A binder for this bacterial peptidase of family S51 faces a chemically mixed site, where strand backbone and hydrophobic side chains lie alongside a helix bearing both acidic and basic groups. Every polar group buried there gives up water and needs a partner in return, while nonpolar groups must fit the space available. All structures and binding effects described here are computed predictions, not measurements.

The target sequence is: MSKLFLTSYLAGTKNLVKEFLKDVSEKEITFVPTASNTEDYKGYVDEAKHAFLKLGFSINILDISKIEKQKIEDILKDTKILYVSGGNTFYLLQELKRKKILDTIKDKISNGMLYIGESAGAIITKI

The starting design, a 63-residue minibinder, is: QSKIYAVIYDKDGKIVKKEEFPKGSVPYIIVELENNGVYTLAYLDENGEILKMAIIDLSIDDN

Co-folded model of the target and the binder:
């Protein structure tokens, strides 16, 4: 069972995010800002982070571009809630493929990891 | 009064979920998918024209 929350603007759907996460005992969100690395404007990323903090979650930043595959997989092993930010779709996909972690993410989603995707992060694809 | 839609299609083009929004609001979709596979997310205008599309590929090789 794969459970996905795909939104065009996370901070604008904060109450719906709260409902989506209401039954989860986990308090840590693995927060992937990688799509935003190439963007001049990143305000929506900060707004998403603050929305999660106000909902009572802690944030574990996972920038795919800056961390080796094995460490990414170690973090994902224990991740129950994954958020992927908006930004540059092509850059995000490039980094996910370069680190060879797409199948790991798909397996985690299929096994019950909650996935929250904002804009570009709403897209999970295989080449 | 203009509307937009967020729609999830399965691999056969069947609608899995469709949500309606006023134009100018923040579209979203919350979905539970029982099958691993390839899905399409589409944002449509009120005339059914595609505003944006994305592939959601949850397929898992082998086994």
């Amino acid at each position: 069972m794969s459970k996905l929350f795909l939104t065009s603007y996370l901070a604008g759907t904060k109450n719906l995010v709260k409902e989506f996460l209401k039954d989860v005992s986990e308090k840590e969100i693995t927060f992937v800002p990688t799509a935003s690395n190439t963007e001049d404007y990143k305000g929506y990323v900060d707004e998403a982070k603050h929305a999660f903090l106000k909902l009572g979650f802690s944030i574990n930043i996972l920038d795919i571009s800056k961390i080796e595959k094995q460490k990414i997989e170690d973090i994902l092993k224990d991740t129950k809630i994954l958020y992927v930010s908006g930004g540059n779709t092509f850059y995000l996909l490039q980094e996910l493929k370069r680190k060879k972690i797409l199948d790991t993410i798909k397996d985690k989603i299929s096994n019950g990891m909650l996935y929250i995707g904002e804009s570009a992060g709403a897209i999970i694809t295989k080449i | 009064q203009s509307k937009i839609y967020a729609v999830i299609y399965d691999k056969d083009g069947k609608i899995v979920k469709k949500e309606e929004f006023p134009k100018g609001s923040v579209p979203y979709i919350i979905v539970e998918l029982e099958n691993n596979g390839v899905y399409t997310l589409a944002y449509l205008d009120e005339n059914g024209e595609i505003l944006k599309m994305a592939i959601i590929d949850l397929s898992i090789d082998d086994n």

In this model, the binder's third strand pairs with the target's backbone at Ser2, Leu4 and Leu6, while its fifth strand and tail run near the target's Lys106. Below, mutated residues always belong to the binder, and the residues they contact to the target.

The first trial combines Tyr43 to Phe with Leu58 to Tyr. Tyr43 only grazes the target's Ser8, and Leu58 rests against Ile109. The pair is predicted to be highly unfavorable for binding, and no reliable complex emerges. A bulky phenol may fit poorly beside Ile109, but the hydroxyl lost at position 43 could also matter.

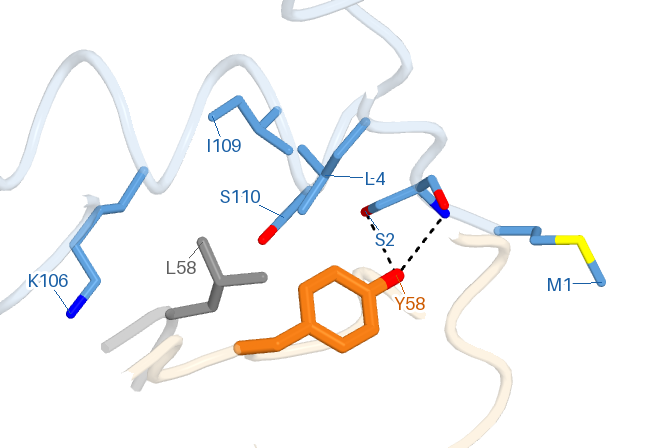
Leu58 to Tyr near the target's Lys106, Ile109 and Ser110, with the old side chain in gray, the new one in orange and target residues in blue. Here and below, any dashes link polar atoms that lie close in one sampled model; the text counts only contacts that most of the models share.

Next come Tyr28 to Ile and Ala54 to Trp. Tyr28 lies against the target's Phe5, Thr7, Thr13 and Leu16, and Ala54 against Ile123. Predicted affinity goes down, and the binder's placement becomes uncertain. Isoleucine may cover less of the patch than a ring does, or tryptophan may crowd a space suited to a methyl group.

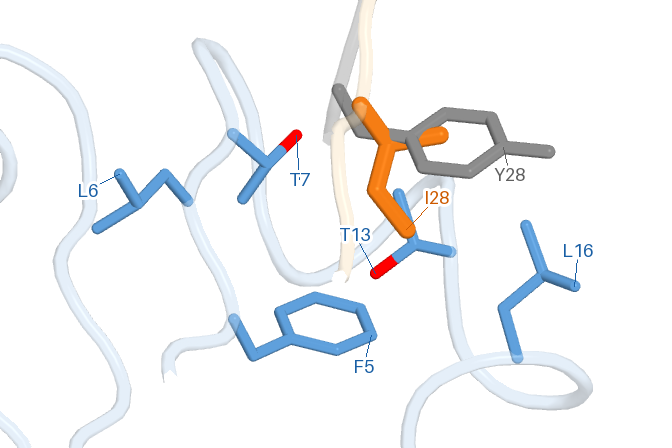
Tyr28 to Ile beside the target's Phe5, Thr7, Thr13 and Leu16.

Ile55 to Leu alters a residue that merely brushes the target from Ile123 to Thr125. The binder is expected to bind about as tightly, and the starting design remains the current lead. Leucine also skims Lys126, but such marginal contact probably cannot distinguish the isomers.

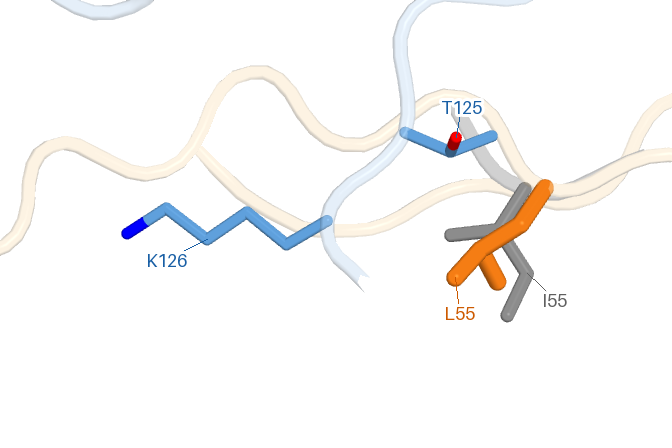
Ile55 to Leu near the target's Thr125 and Lys126.

Ile29 to Thr is tried with Ile56 to Thr. Ile29 meets the target's Leu6 through both backbone and side chain, while Ile56 lightly touches Leu4, Leu6, Ala122 and Ile124. The prediction is a large loss in affinity, with no dependable binding mode. Threonine keeps the branching, so reduced size and added polarity in nonpolar surroundings are the likely causes, at either position or both.

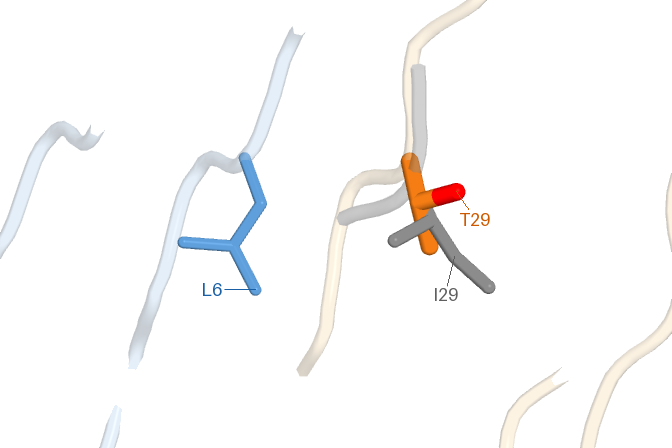
Ile29 to Thr beside the target's Leu6.

Lys52 to Arg changes a side chain in faint contact with the target's Ser119. This leaves predicted binding essentially unmoved, and the mutation is not kept. Arginine preserves the charge and the same glancing contact. Elsewhere, the binder's Ile56 settles against Leu6 and its Asp57 leaves Thr125.

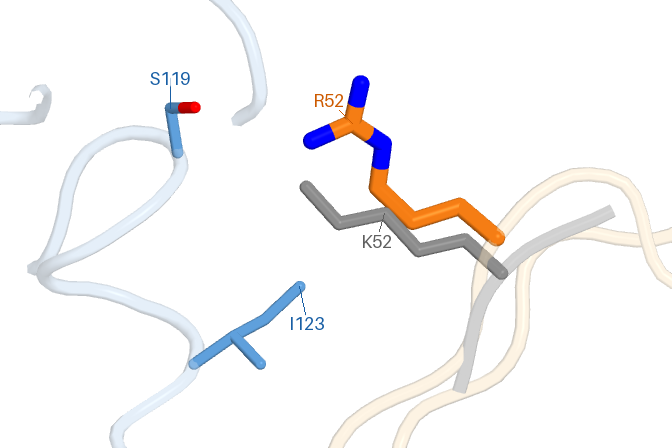
Lys52 to Arg near the target's Ser119 and Ile123.

The following trial makes Tyr28 to Phe, Ile29 to Ser and Ile30 to Val. Tyr28 and Ile29 have the contacts described above, and Ile30 nestles against the target's Phe5 and Phe20. This variant is expected to underperform the current lead. Phe28 loses Thr13, Ser29 keeps the backbone bond to Leu6 without the side-chain contact, and Val30 still reaches both rings. Strand pairing survives, so thinner packing plausibly explains the decline.

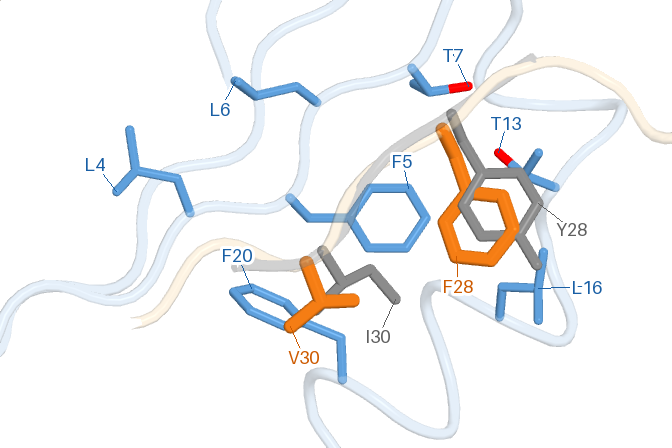
Tyr28 to Phe and Ile30 to Val among the target's Phe5, Thr7, Thr13, Leu16 and Phe20.

Pro27 to Leu is combined with Asp61 to Gly and Asp62 to Ser. Pro27 touches and hydrogen bonds to the target's Ser8, Asp61 sits near the like-charged Asp103, and Asp62 has no lasting partner. The computed effect is favorable, making this the current lead. Leu27 adds a backbone hydrogen bond to Thr7, Gly61 forms one to Asp103, and Ser62 bonds to Lys106, although the binder's Tyr28 loses Phe5 and its Asp57 loses Ile124. Relieved repulsion is a plausible contributor, but no mutation is isolated.

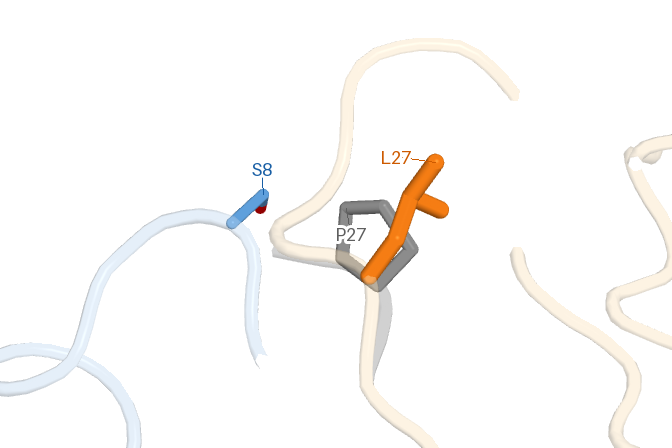
Pro27 to Leu beside the target's Ser8.

Ala6 to Val and Glu34 to Gln follow. Ala6 lies off the interface, and Glu34 leans on the target's Met1. Predicted affinity goes up, and both are carried forward. Val6 stays clear of the target, Gln34 retains Met1, and the binder's Glu32 joins it there, while the tail loses contacts with Lys106 and Asp107. These shifts do not readily explain the gain.

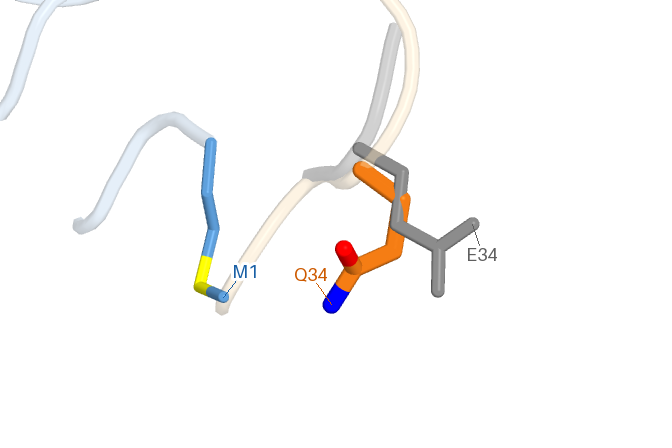
Glu34 to Gln beside the target's Met1.

Another trial introduces Ile30 to Glu, Leu33 to Glu and Ser62 to Gln. Ile30 contacts the target's Phe5 and Phe20, Leu33 pairs with the Ser2 backbone, and Ser62 now hydrogen bonds to Asp103. The binder is expected to bind far less tightly and finds no credible placement. Burying a carboxylate against aromatic rings is probably costly, though the other mutations may contribute.

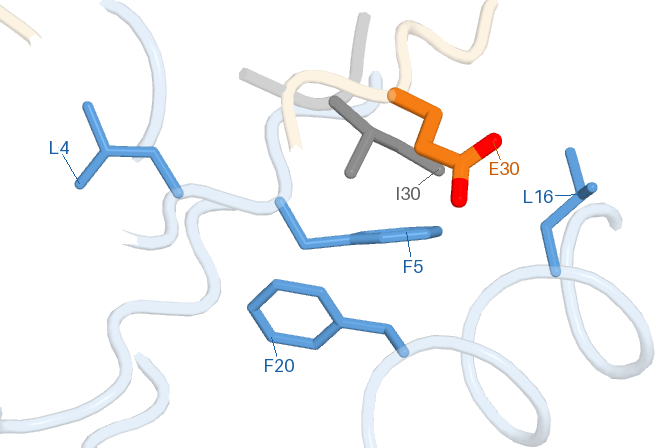
Ile30 to Glu near the target's Leu4, Phe5, Leu16 and Phe20.

Ser59 to Arg replaces a residue that now scarcely reaches the target's Lys106. The model shows a gain in affinity, and the variant becomes the current lead. Arg59 bonds to Lys106 through its backbone, and the binder's Ile60, Gly61 and Asn63 engage Asp107, Asp103 and Leu102, respectively. Its Asp57 loses a salt bridge to Lys106, and its Leu58 leaves Ile109. The benefit seems to come from a repositioned tail, since arginine itself forms no salt bridge.

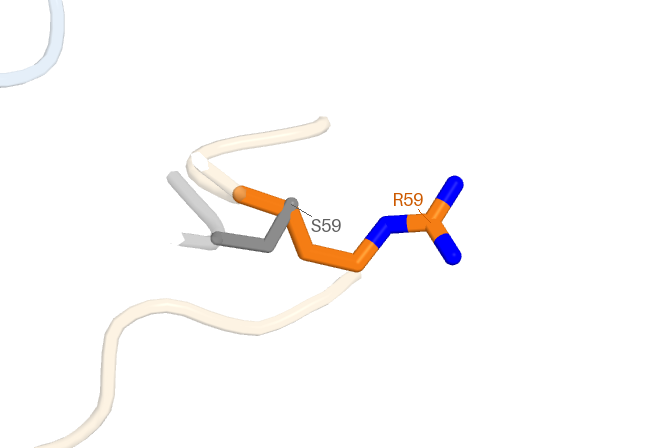
Ser59 to Arg, with no target residue close enough to be drawn.

Val26 to Leu, Val31 to Asp and Asn63 to Phe are tested together. Val26 touches the target's Tyr9, Val31 pairs with and lies against Leu4, and Asn63 contacts Leu102 while hydrogen bonding to Asp103 and Lys106. The combination severely impairs predicted binding, leaving the complex poorly defined. A charge beside Leu4 and the loss of the amide at position 63 are both plausible causes.

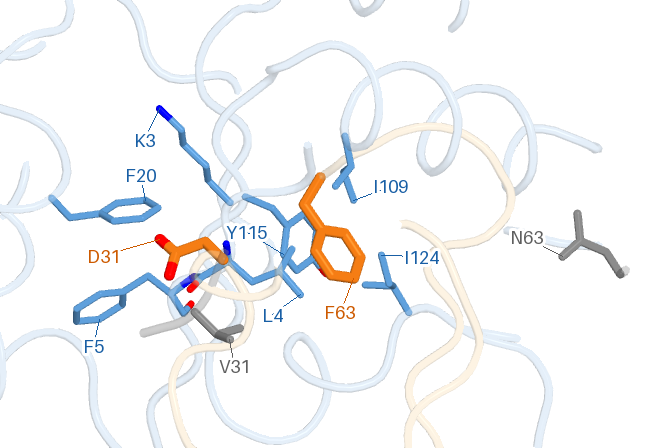
Asn63 to Phe and Val31 to Asp, laid onto the earlier design's pose, with target residues including Leu4, Phe5, Ile109 and Ile124.

Ile60 to Pro changes a residue lying across the target's Asp103, Lys106 and Asp107. The variant is predicted to fall short of the current lead. Proline only grazes Asp107, and the binder's Asp57, Gly61 and Ser62 lose hydrogen bonds to Lys106 or Asp103. Its short ring and restricted backbone probably pull the tail from the helix.

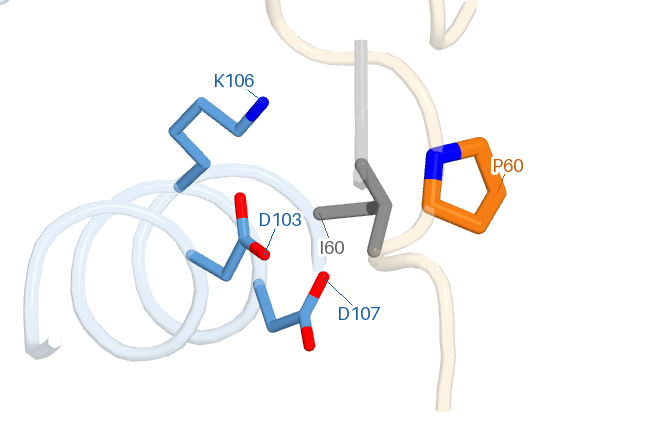
Ile60 to Pro against the target's Asp103, Lys106 and Asp107.

Val31 to Ala is then paired with Ile60 to Pro, replacing the side chains that meet the target's Leu4 and its helix around Lys106. The computed effect is unfavorable. Ala31 keeps only its backbone bond to Leu4, which the binder's Ile56 now touches, and the same tail bonds disappear. Because proline alone gives a comparable predicted decline, any cost of alanine is unclear.

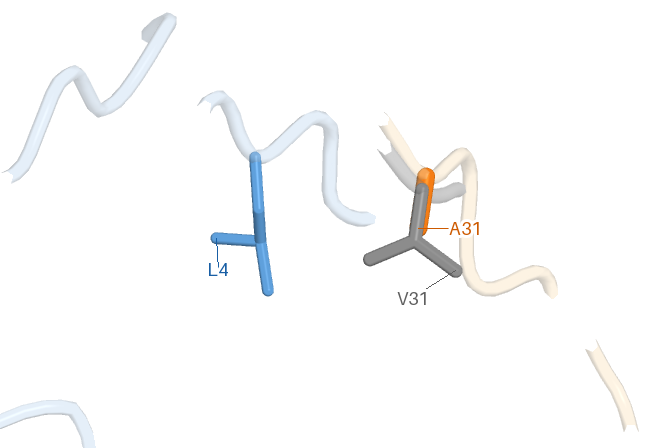
Val31 to Ala beside the target's Leu4.

Asn36 to Asp comes with Ile50 to Thr. Asn36 hydrogen bonds to the target's Ser110, whereas Ile50 makes no consistent contact. Predicted affinity rises, and both enter the current lead. Neither new residue holds the target, but the binder's Asn35 now touches Met1 and bonds to its backbone, as Glu32 withdraws. The gain may be indirect, through a rearranged loop, and cannot be assigned to either mutation.

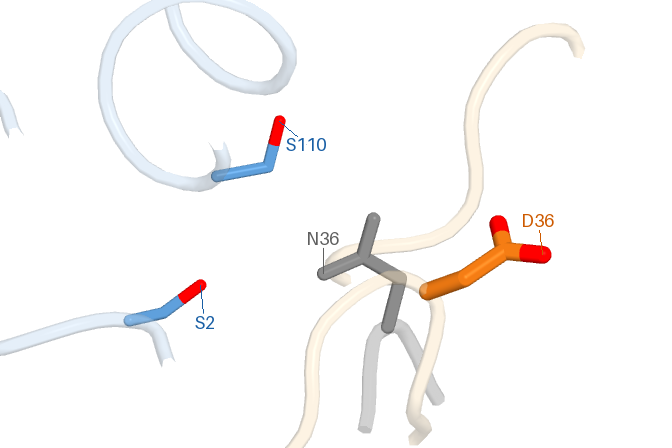
Asn36 to Asp near the target's Ser2 and Ser110.

Asn63 to Ile replaces the terminal residue, which contacts the target's Leu102, Asp103 and Lys106. The binder is expected to bind much less tightly. Ile63 finds no stable partner, and the binder's Asn35 releases Met1 and Ser2, although its Asp36 bonds to Ser110. A hydrocarbon cannot reproduce the amide's hydrogen bonds, an explanation that would also fit the earlier phenylalanine.

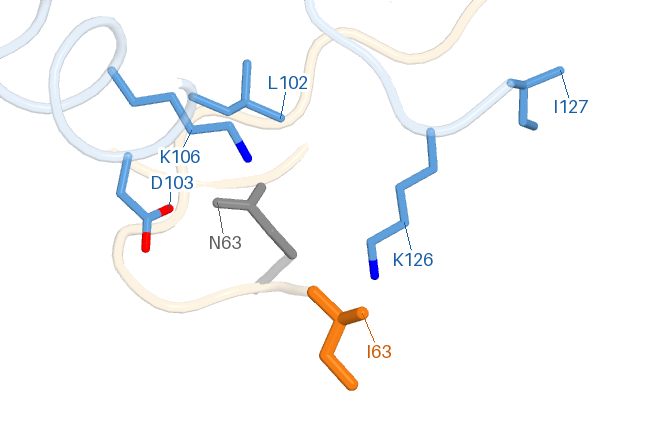
Asn63 to Ile near the target's Leu102, Asp103, Lys106 and Lys126.

Asp57 to Glu lengthens a residue that touches the target's Thr125 and bonds through its backbone to Lys106. The model shows a large loss in affinity. Glu57 gains a salt bridge to Lys106 but gives up both earlier contacts, and the binder's Asn35 again leaves Met1 and Ser2. The extra methylene may shift the binder at a cost the ion pair cannot repay.

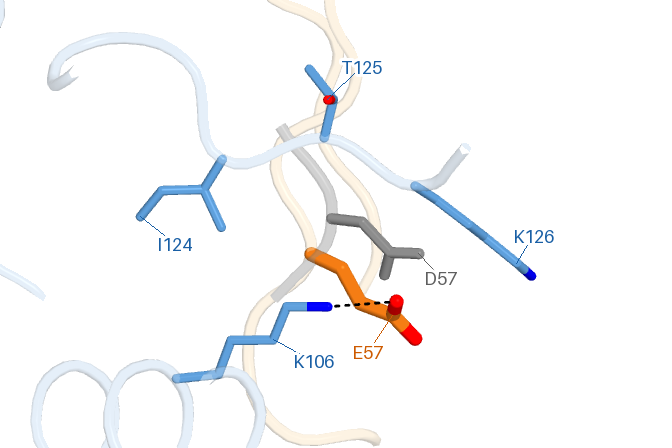
Asp57 to Glu among the target's Lys106, Ile124, Thr125 and Lys126.

The best design overall is the lead established by Asn36 to Asp and Ile50 to Thr, which also carries Val6, Leu27, Gln34, Arg59, Gly61 and Ser62. It is predicted to bind far better than the start, with a confidently modelled interface.

Its sequence is: QSKIYVVIYDKDGKIVKKEEFPKGSVLYIIVELQNDGVYTLAYLDENGETLKMAIIDLRIGSN

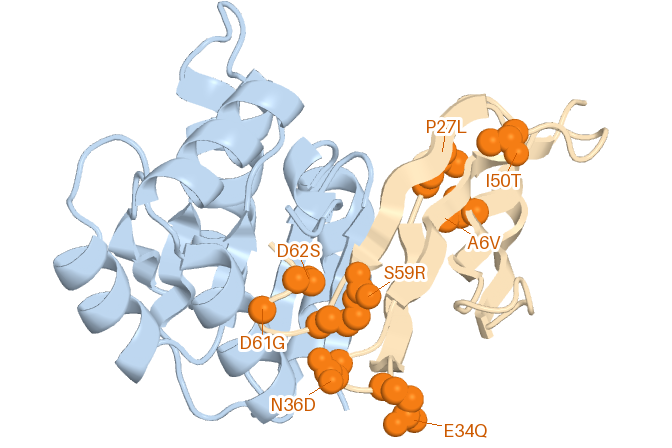
The whole final complex, with the target in pale blue, the binder in pale orange and side chains that differ from the start as orange spheres.

The predictions favor a binder whose positions 29, 31 and 33 pair with the target's backbone at Leu6, Leu4 and Ser2. Around that pairing they favor tyrosine at binder position 28 and aliphatic side chains at 29 to 31, covering the target's Leu4, Leu6, Phe5, Leu16 and Phe20, although this evidence comes from combined mutations. The binder's Asn35 supplies polar contacts at the target's amino terminus.

Along the target's helix around Asp103 and Lys106, single mutations support the binder's short Asp57, Arg59, the larger nonpolar Ile60 and the hydrogen-bonding Asn63, with small, neutral residues at 61 and 62 also present in a favored combination. Binder positions 52 and 55 tolerate conservative exchanges. The predictions argue against glutamate at 57, proline at 60 and a hydrophobic residue at 63 and, less directly, against polar or charged groups at 29 to 31 and 56 or bulky rings at 54 and 58.